The target was a bacterial response regulator: MAHILVIDDEPLVRELLKALLESAGHQVTVAADGDAGIAEYRRRPADLVLTDLIMPGKEGIETIRELVQGYPGIKIIAISGGGRLDPHGYLGLAHKLGAARTLAKPFERRELLDTVAELLAE

The starting binder was a nanobody (VHH): QVQLAESGGGLVQPGGSLRLSCSASGGDFSDYLFGWYRQAPGKQRELVASIISGIEDRTNYADSVKGRFTISRDNVEKRVYLEMNNLKPEDTAVYYCNAANLRDSYWGQGTQVTVSS

Co-folded model of the target and the binder:
Amino acid sequence: MAHILVIDDEPLVRELLKALLESAGHQVTVAADGDAGIAEYRRRPADLVLTDLIMPGKEGIETIRELVQGYPGIKIIAISGGGRLDPHGYLGLAHKLGAARTLAKPFERRELLDTVAELLAE
Amino acid sequence: QVQLAESGGGLVQPGGSLRLSCSASGGDFSDYLFGWYRQAPGKQRELVASIISGIEDRTNYADSVKGRFTISRDNVEKRVYLEMNNLKPEDTAVYYCNAANLRDSYWGQGTQVTVSS
């Protein structure tokens, strides 16, 4: 049972992610963009952050960098739109900046829940 | 591929009611969650109600519409509805149906709702 912060600029997807994580017994806080997500984490640190990597205004990579800089040891799962980023693409950059896990869309519900559980158990 | 078509918009007086309908064709209706968004002139599109497929009683509403709007779905007819009661001028907007899952997102063309005396 953990507190998870979801950062995604698409409201219906944000509600879907919240519903999936809550069905697994987690408490979920949501934010619509990187700045709101960082502010929310500062107000109430989460056990894990799930953030969309590609958001309007170039927020995902910068969000990860700022969170990792401010909170060493933070657990972040980065989600990539568009699916097929190689190790040198945005997923590779997210990992270099400190995302502990990456998920390329499309992914299955079980893959998300398993990835969250694995990261929380570390 | 899912195609969405909204209907039921129109002009209504304050305090009135409208029922929006979103028909979905193509794809697997049960594979998607559905939402109604609205966009008023000069404002960003906002989610006003959502309903999640396969989870009984999991609906969500924006604070501005709670108690006045009701989202529902008909799995047989493949339709999603938004019942809007006690309408206010602030509810004036183009209303859009959205179907989404972790893979795809589809939008309708929108239906205009105008609340004016």

Residues are numbered sequentially along each chain, not by an antibody scheme. The site comprised a helical stretch of the target from P11 to S23, a loop from K105 to E108, and the helical residues R109 and L112 just beyond it. In the starting model, binder L33 of CDR1 lay against target L12 and L16, with binder N98 and A100 of CDR3 also on L12. The nanobody's framework took part too: Y37 and L47 covered target P11, Y37 hydrogen-bonded to the backbone of target L12, and N60 to target E15. Binder L102 met target L16, F107 and R109, while binder R58 and R103 formed salt bridges with target E22 and E108, respectively.

Every structure and every effect on binding here was computed from a predicted interface, not measured.

The first candidate carried G54L in CDR2, where the glycine had made no consistent contact with the target. The mutation was computed to be favorable, and this design became the current lead. The new leucine rested against target L20. The likely gain was that a nonpolar side chain could now cover a hydrophobic patch of the helix that glycine had no means of reaching.

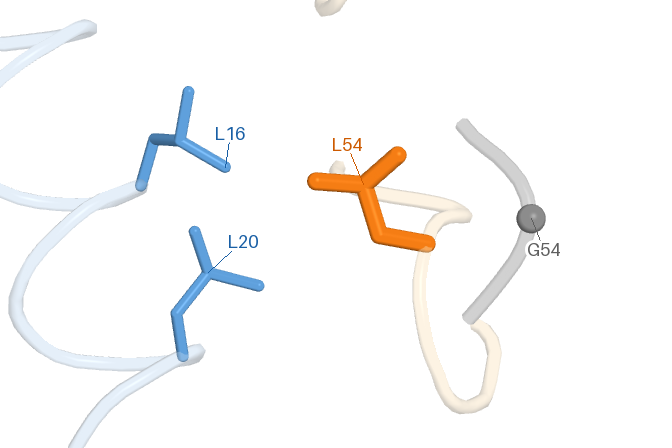
G54L beside target L16 and L20, with the old binder laid onto the new pose, the old residue in gray, the new in orange and target residues in blue. These views use one predicted model apiece and draw its polar contacts as dashes; the text goes by what most predictions agree on, which may be fewer bonds.

Next door, I55D replaced an isoleucine that leaned on target S23. Predicted binding was essentially unchanged, and the lead was kept. The aspartate found no lasting partner, so the contact with S23 had apparently been worth little, and a charge could sit here without obvious penalty.

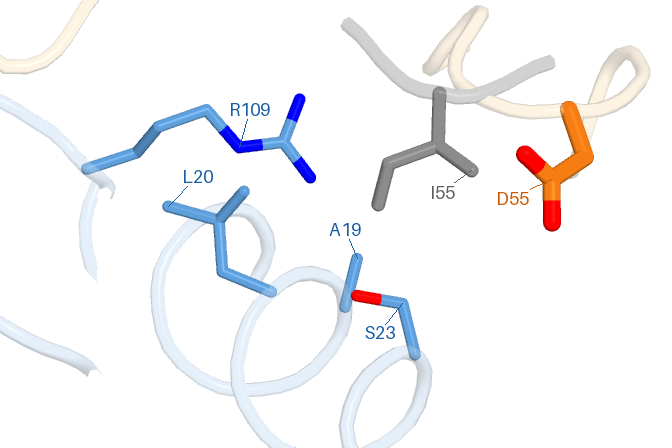
I55D with target A19, L20, S23 and R109.

S50V+I52V altered two CDR2 residues: S50 only grazed target L12, while I52 lay across target E15 and A19. This candidate was a poorer predicted binder and was dropped. It could not be placed on the target with confidence, leaving no new contacts to interpret. Shortening the isoleucine may have loosened its fit against the helix, but the two mutations could not be separated.

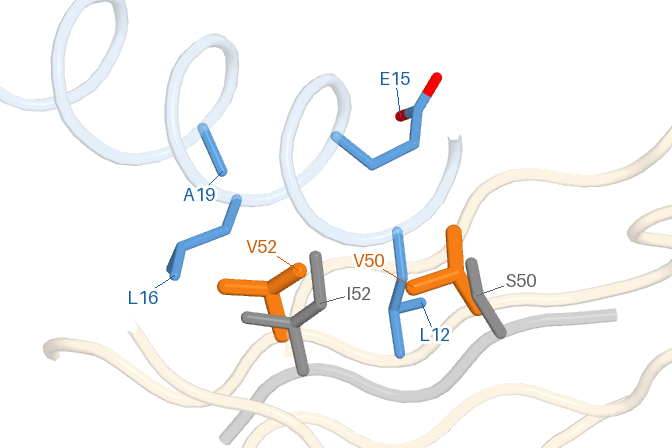
S50V+I52V with target L12, E15, L16 and A19.

Y32F+N101S paired a mutation in CDR1 with one in CDR3. Binder Y32 had no regular partner on the target, and N101 just brushed target V13 and L16. The pair was computed to be unfavorable and was not kept. No reliable pose emerged. Since neither original residue did much directly at the interface, one or both may have helped shape the binder's own loops.

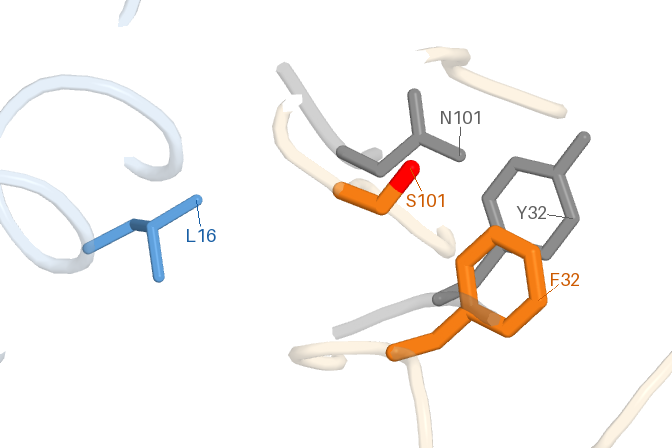
Y32F+N101S with target L16.

I55G+R103K removed the side chain resting on target S23 and exchanged a CDR3 arginine, which in this lead lay against target P106, for lysine. The computed effect was neutral, so the lead stayed as it was. The glycine made no stable contact, and the lysine still met P106. Another long, positively charged side chain could plausibly stand in for the arginine, and position 55 again looked dispensable.

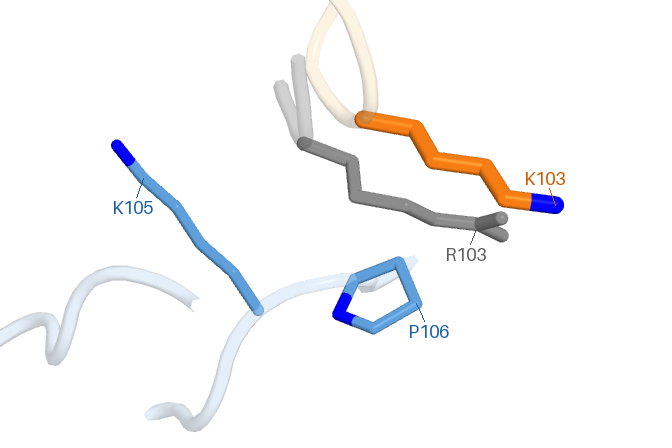
R103K with target K105 and P106.

L33I swapped the CDR1 leucine on target L12 and L16 for its isomer. The result was a better predicted binder and became the current lead, now carrying L33I+G54L. Isoleucine touched the same two leucines, and binder L54 actually lost its close contact with target L20, so the contacts did not explain the gain. Isoleucine branches nearer the backbone, which might have given a better fit or a steadier local conformation.

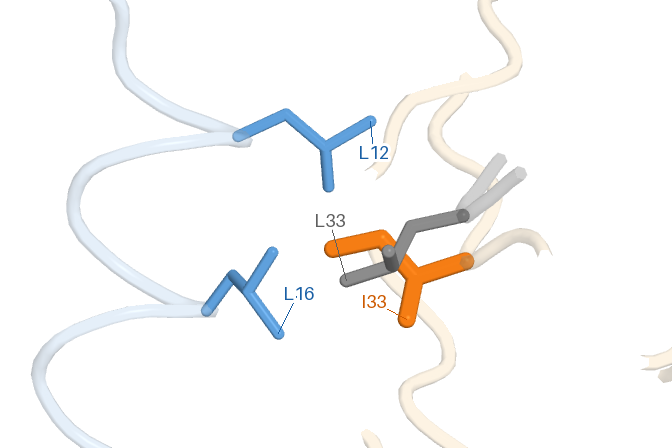
L33I with target L12 and L16.

S50W+I55F introduced two aromatic rings into CDR2. In the current lead, S50 skimmed target L12 and E15, and I55 sat against target L20 and S23. Predicted binding stayed about level, and neither mutation was adopted. The tryptophan settled onto L12 and E15, whereas the phenylalanine hardly reached S23. Binder L54 picked up target A19 and L20, but binder R58 lost both its contact with A19 and its salt bridge to target E22. There seemed to be room for bulk, with gains and losses roughly cancelling.

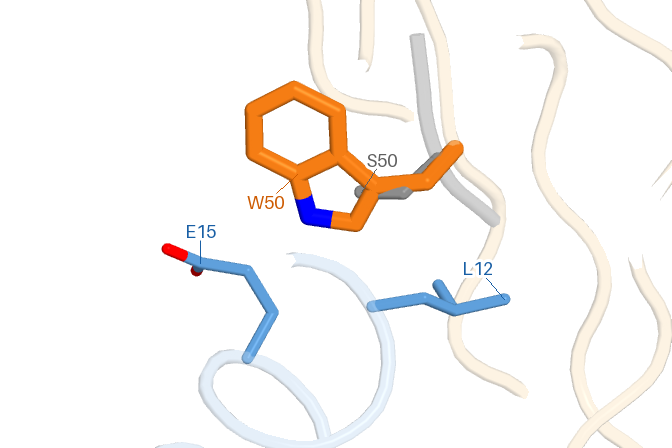
S50W with target L12 and E15.

I33L+L54M restored leucine at the position facing target L12 and L16, and put methionine in place of binder L54, which at this stage lightly touched target L16 and R109. The combination was computed to be unfavorable, and the lead stood. Both new residues had the same contacts as their predecessors. Undoing the earlier favorable mutation at position 33 could have been enough to cause the decline, so little could be concluded about methionine.

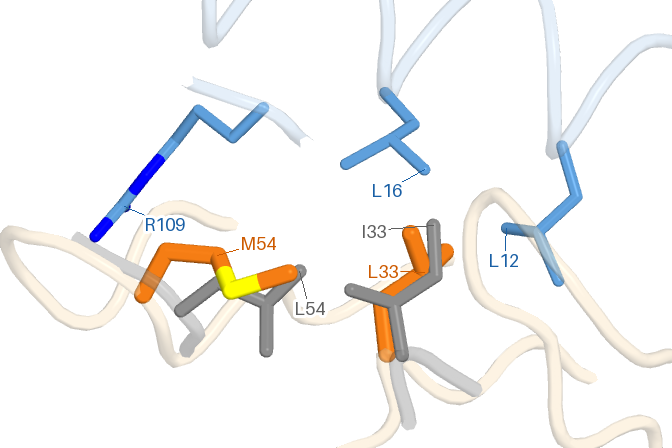
I33L+L54M with target L12, L16 and R109.

L102W enlarged a CDR3 leucine that nestled among target L16, L20, F107 and R109. This was a far poorer predicted binder and was discarded. The prediction no longer settled on a trustworthy pose. The leucine had occupied the junction between the target's helix and the segment around F107, and a broad, rigid indole was probably a poor match for that space.

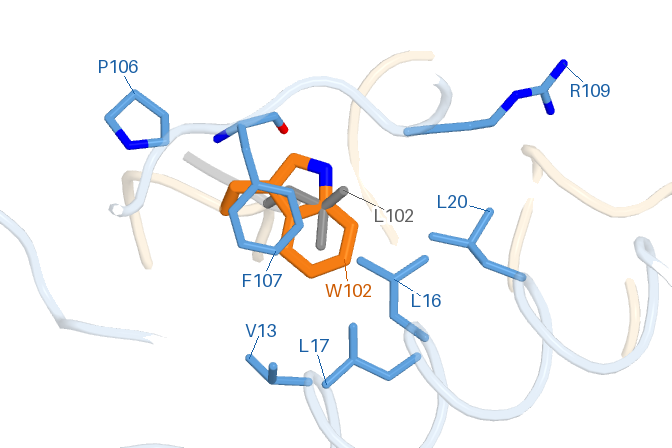
L102W with target V13, L16, L17, L20, P106, F107 and R109.

S53D placed an acid at a CDR2 position where serine had no persistent target contact. It made no appreciable difference to predicted binding and was not carried forward. The aspartate was equally unengaged, forming no steady salt bridge with target R109 or anything else, and presumably remained in solvent.

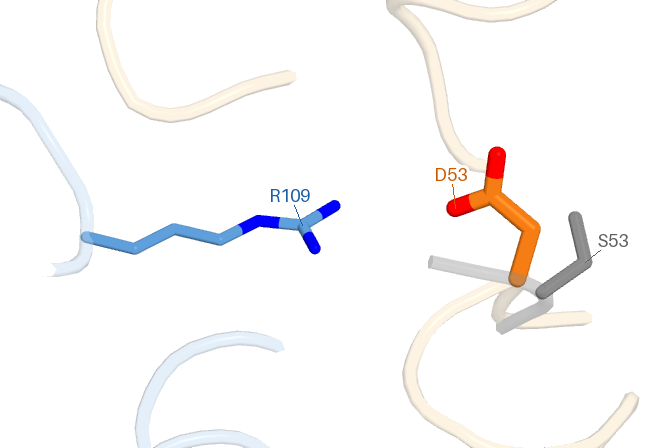
S53D with target R109.

I52F+I55G changed both CDR2 isoleucines, the first lying on target E15 and A19 and the second on target L20 and S23. The pair was computed to be favorable, and both entered the current lead. The phenylalanine spread over target L16, A19 and L20, while the glycine had no steady partner. Elsewhere, binder I33 gained contact with target E15, binder L47 with target L12, and binder L54 with target A19. An aromatic ring on a wholly nonpolar part of the helix was an attractive explanation, especially as earlier candidates mutated at position 55 had been neutral. However, I52F was never tested alone, and the glycine may have helped the loop accommodate it.

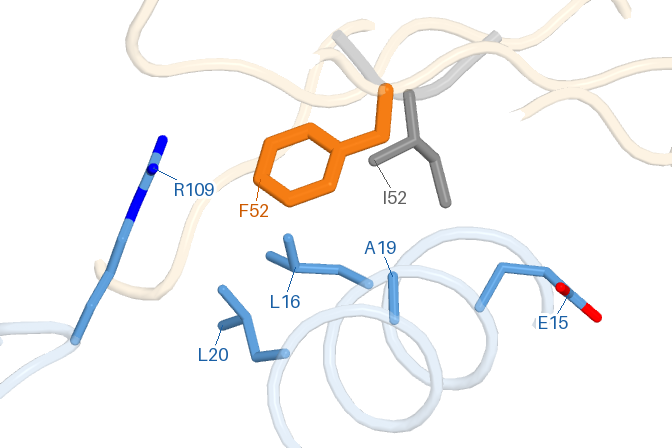
I52F with target E15, L16, A19, L20 and R109.

F34N put a small polar residue in place of a CDR1 phenylalanine that had only a glancing contact with target L12. The candidate was a poorer predicted binder and was set aside. Asparagine made the same marginal contact, so the interface offered no explanation. The phenylalanine may have mattered within the nanobody, supporting the backbone that presented its neighbor I33.

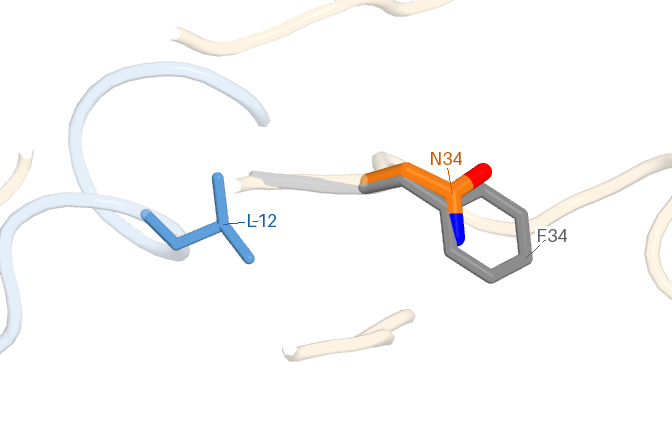
F34N with target L12.

F52Y+L102W added a hydroxyl to the ring covering target L16, A19 and L20, and again replaced the leucine among target L16, L20, F107 and R109. Together they were computed to be strongly unfavorable, leaving the lead unchanged. This time the tryptophan was placed and kept all of the leucine's partners, but the tyrosine retained only L16, and binder R58 lost a hydrogen bond to the backbone of target A19. L102W alone had already been very costly, suggesting that touching the same residues did not mean fitting them equally well. A hydroxyl facing nonpolar surface may have added to the penalty.

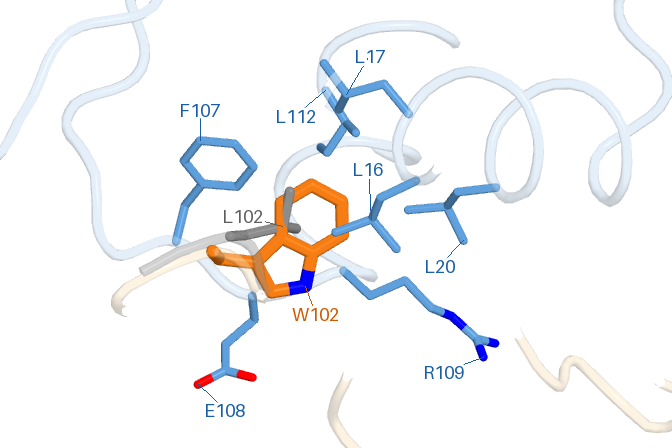
L102W with target L16, L17, L20, F107, E108, R109 and L112.

N101W targeted the adjacent CDR3 asparagine, which was only just in contact with target L16. It gave a much poorer predicted binder and was rejected. The tryptophan did press against L16, but binder L54 came away from target L20 and binder L102 from target R109. The large ring apparently made its own contact at the expense of side chains that were already well seated.

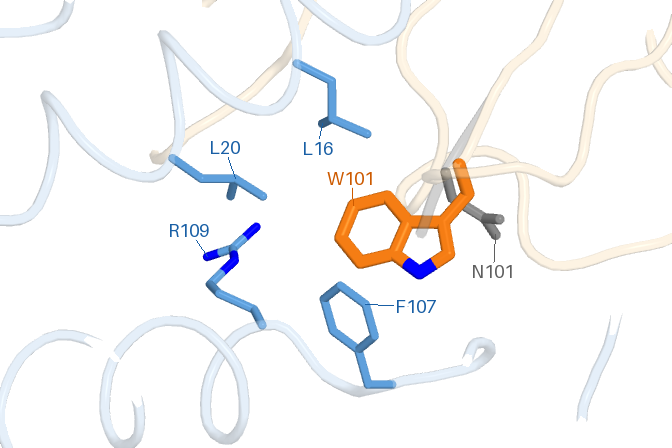
N101W with target L16, L20, F107 and R109.

A100L lengthened a CDR3 alanine whose methyl group met target L12. The mutation was computed to be favorable and joined the current lead. Leucine kept L12 and extended to target V13 and L16, although binder R58 gave up its hydrogen bond to the backbone of target A19. The alanine had probably left a hydrophobic space underfilled, and filling it seemed to outweigh the lost bond.

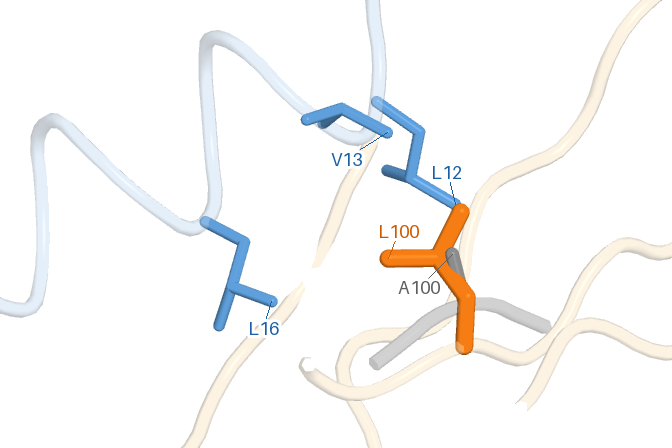
A100L with target L12, V13 and L16.

S50D put a carboxylate where the CDR2 serine had sat at the fringe of target L12 and E15. This candidate was a far poorer predicted binder and went no further. Its position on the target was too uncertain to read. Because a candidate with tryptophan here had been tolerated, size was an unlikely cause. More probably the aspartate was repelled by E15 and was costly to shield from water beside L12.

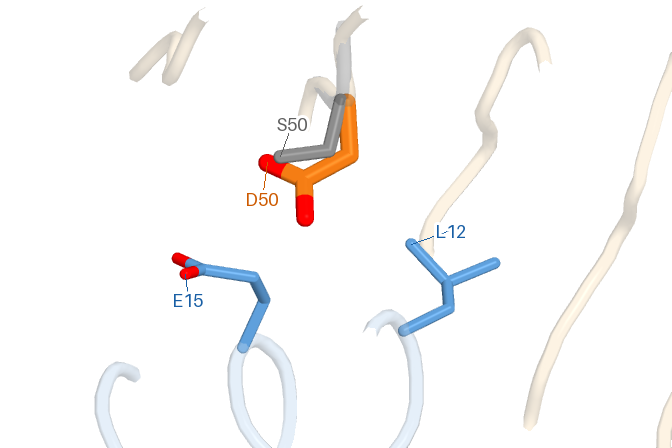
S50D with target L12 and E15, the variant laid onto the earlier design's pose.

R103L replaced the CDR3 arginine, which now lay along target P106 and E108 and formed a salt bridge with the latter. The change was computed to be unfavorable, and arginine was retained. Leucine contacted target P106, F107 and E108 but could not pair with the acid. Taken with the neutral lysine-containing candidate, this suggested that positive charge was more useful here than added nonpolar contact.

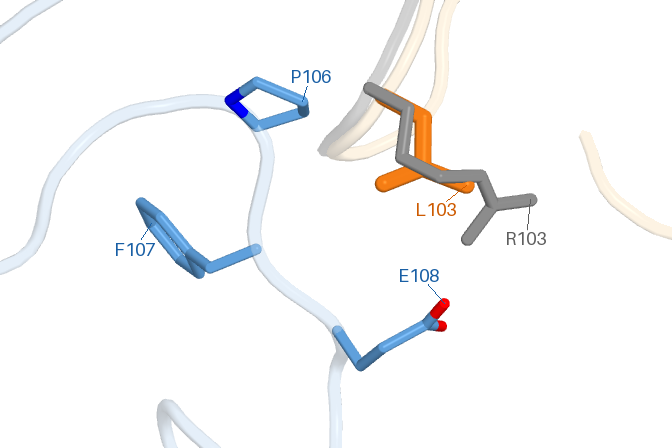
R103L with target P106, F107 and E108.

L102D substituted a short acid for the leucine that by now was surrounded by target L16, L20, F107, R109 and L112. It was computed to be highly unfavorable and was not taken up. No dependable pose was found. Despite the nearby positive charge of R109, these surroundings were mostly hydrophobic, and aspartate would be expected both to leave them underfilled and to resist burial.

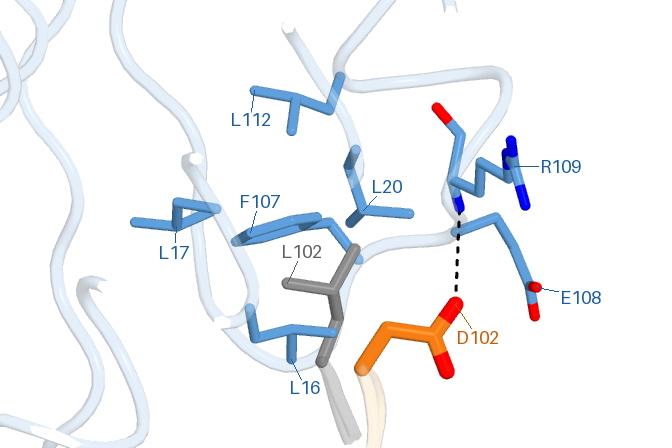
L102D with target L16, L17, L20, F107, E108, R109 and L112.

L54S exchanged the CDR2 leucine resting on target A19 and L20 for a small polar residue. The result was a poorer predicted binder, so the leucine stayed. Serine held no steady contact, and the effects spread: binder F52 lost target L20 and gained target E15, binder I33 lost E15, and a salt bridge between binder D31 and target R109 disappeared. In agreement with G54L, a sizeable nonpolar side chain here appeared to help, perhaps also by keeping its neighbors in register on the helix.

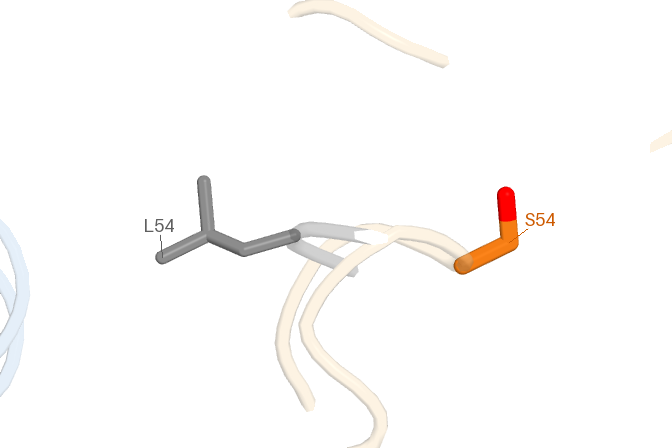
L54S, with the old binder laid onto the new pose and no target residue close enough to be drawn.

The best design overall carried L33I+I52F+G54L+I55G+A100L. It was a far better predicted binder than the starting nanobody, and its interface was modelled with confidence.

Its sequence was: QVQLAESGGGLVQPGGSLRLSCSASGGDFSDYIFGWYRQAPGKQRELVASIFSLGEDRTNYADSVKGRFTISRDNVEKRVYLEMNNLKPEDTAVYYCNALNLRDSYWGQGTQVTVSS

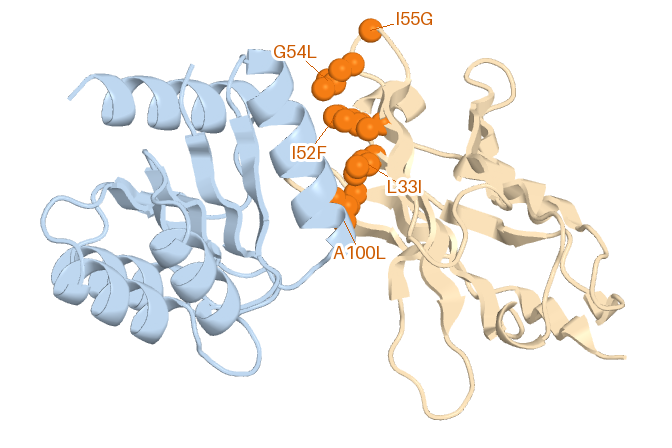
The whole final complex, with the target in pale blue, the binder in pale orange and the side chains that differ from the start as orange spheres.

What the predictions favored against this target was well-fitted nonpolar coverage of the helical face formed by its L12, V13, L16, A19 and L20. On the binder, that meant isoleucine at 33 and leucine at 100 over target L12 and L16, and phenylalanine at 52 (introduced together with glycine at 55) and leucine at 54 over target A19 and L20. Leucine at binder position 102 linked this face to target F107, R109 and L112, and neither tryptophan nor aspartate could replace it. Binder Y37, L47, N60 and N98 completed the modelled surface around target P11, L12 and E15, although they were never varied.

Around that hydrophobic center, the best model had complementary charges: binder R103 with target E108, binder R58 with target E22, and binder D31 with target R109. Only position 103 was probed, and it appeared to prefer a positive side chain. Binder positions 53 and 55 were forgiving, each accepting aspartate. The predictions argued against acids at binder positions 50 and 102, tryptophan at 101 and 102, and small polar replacements for F34 or L54. Added bulk was favored where it reached nonpolar target surface while leaving the neighboring hydrophobic contacts in place.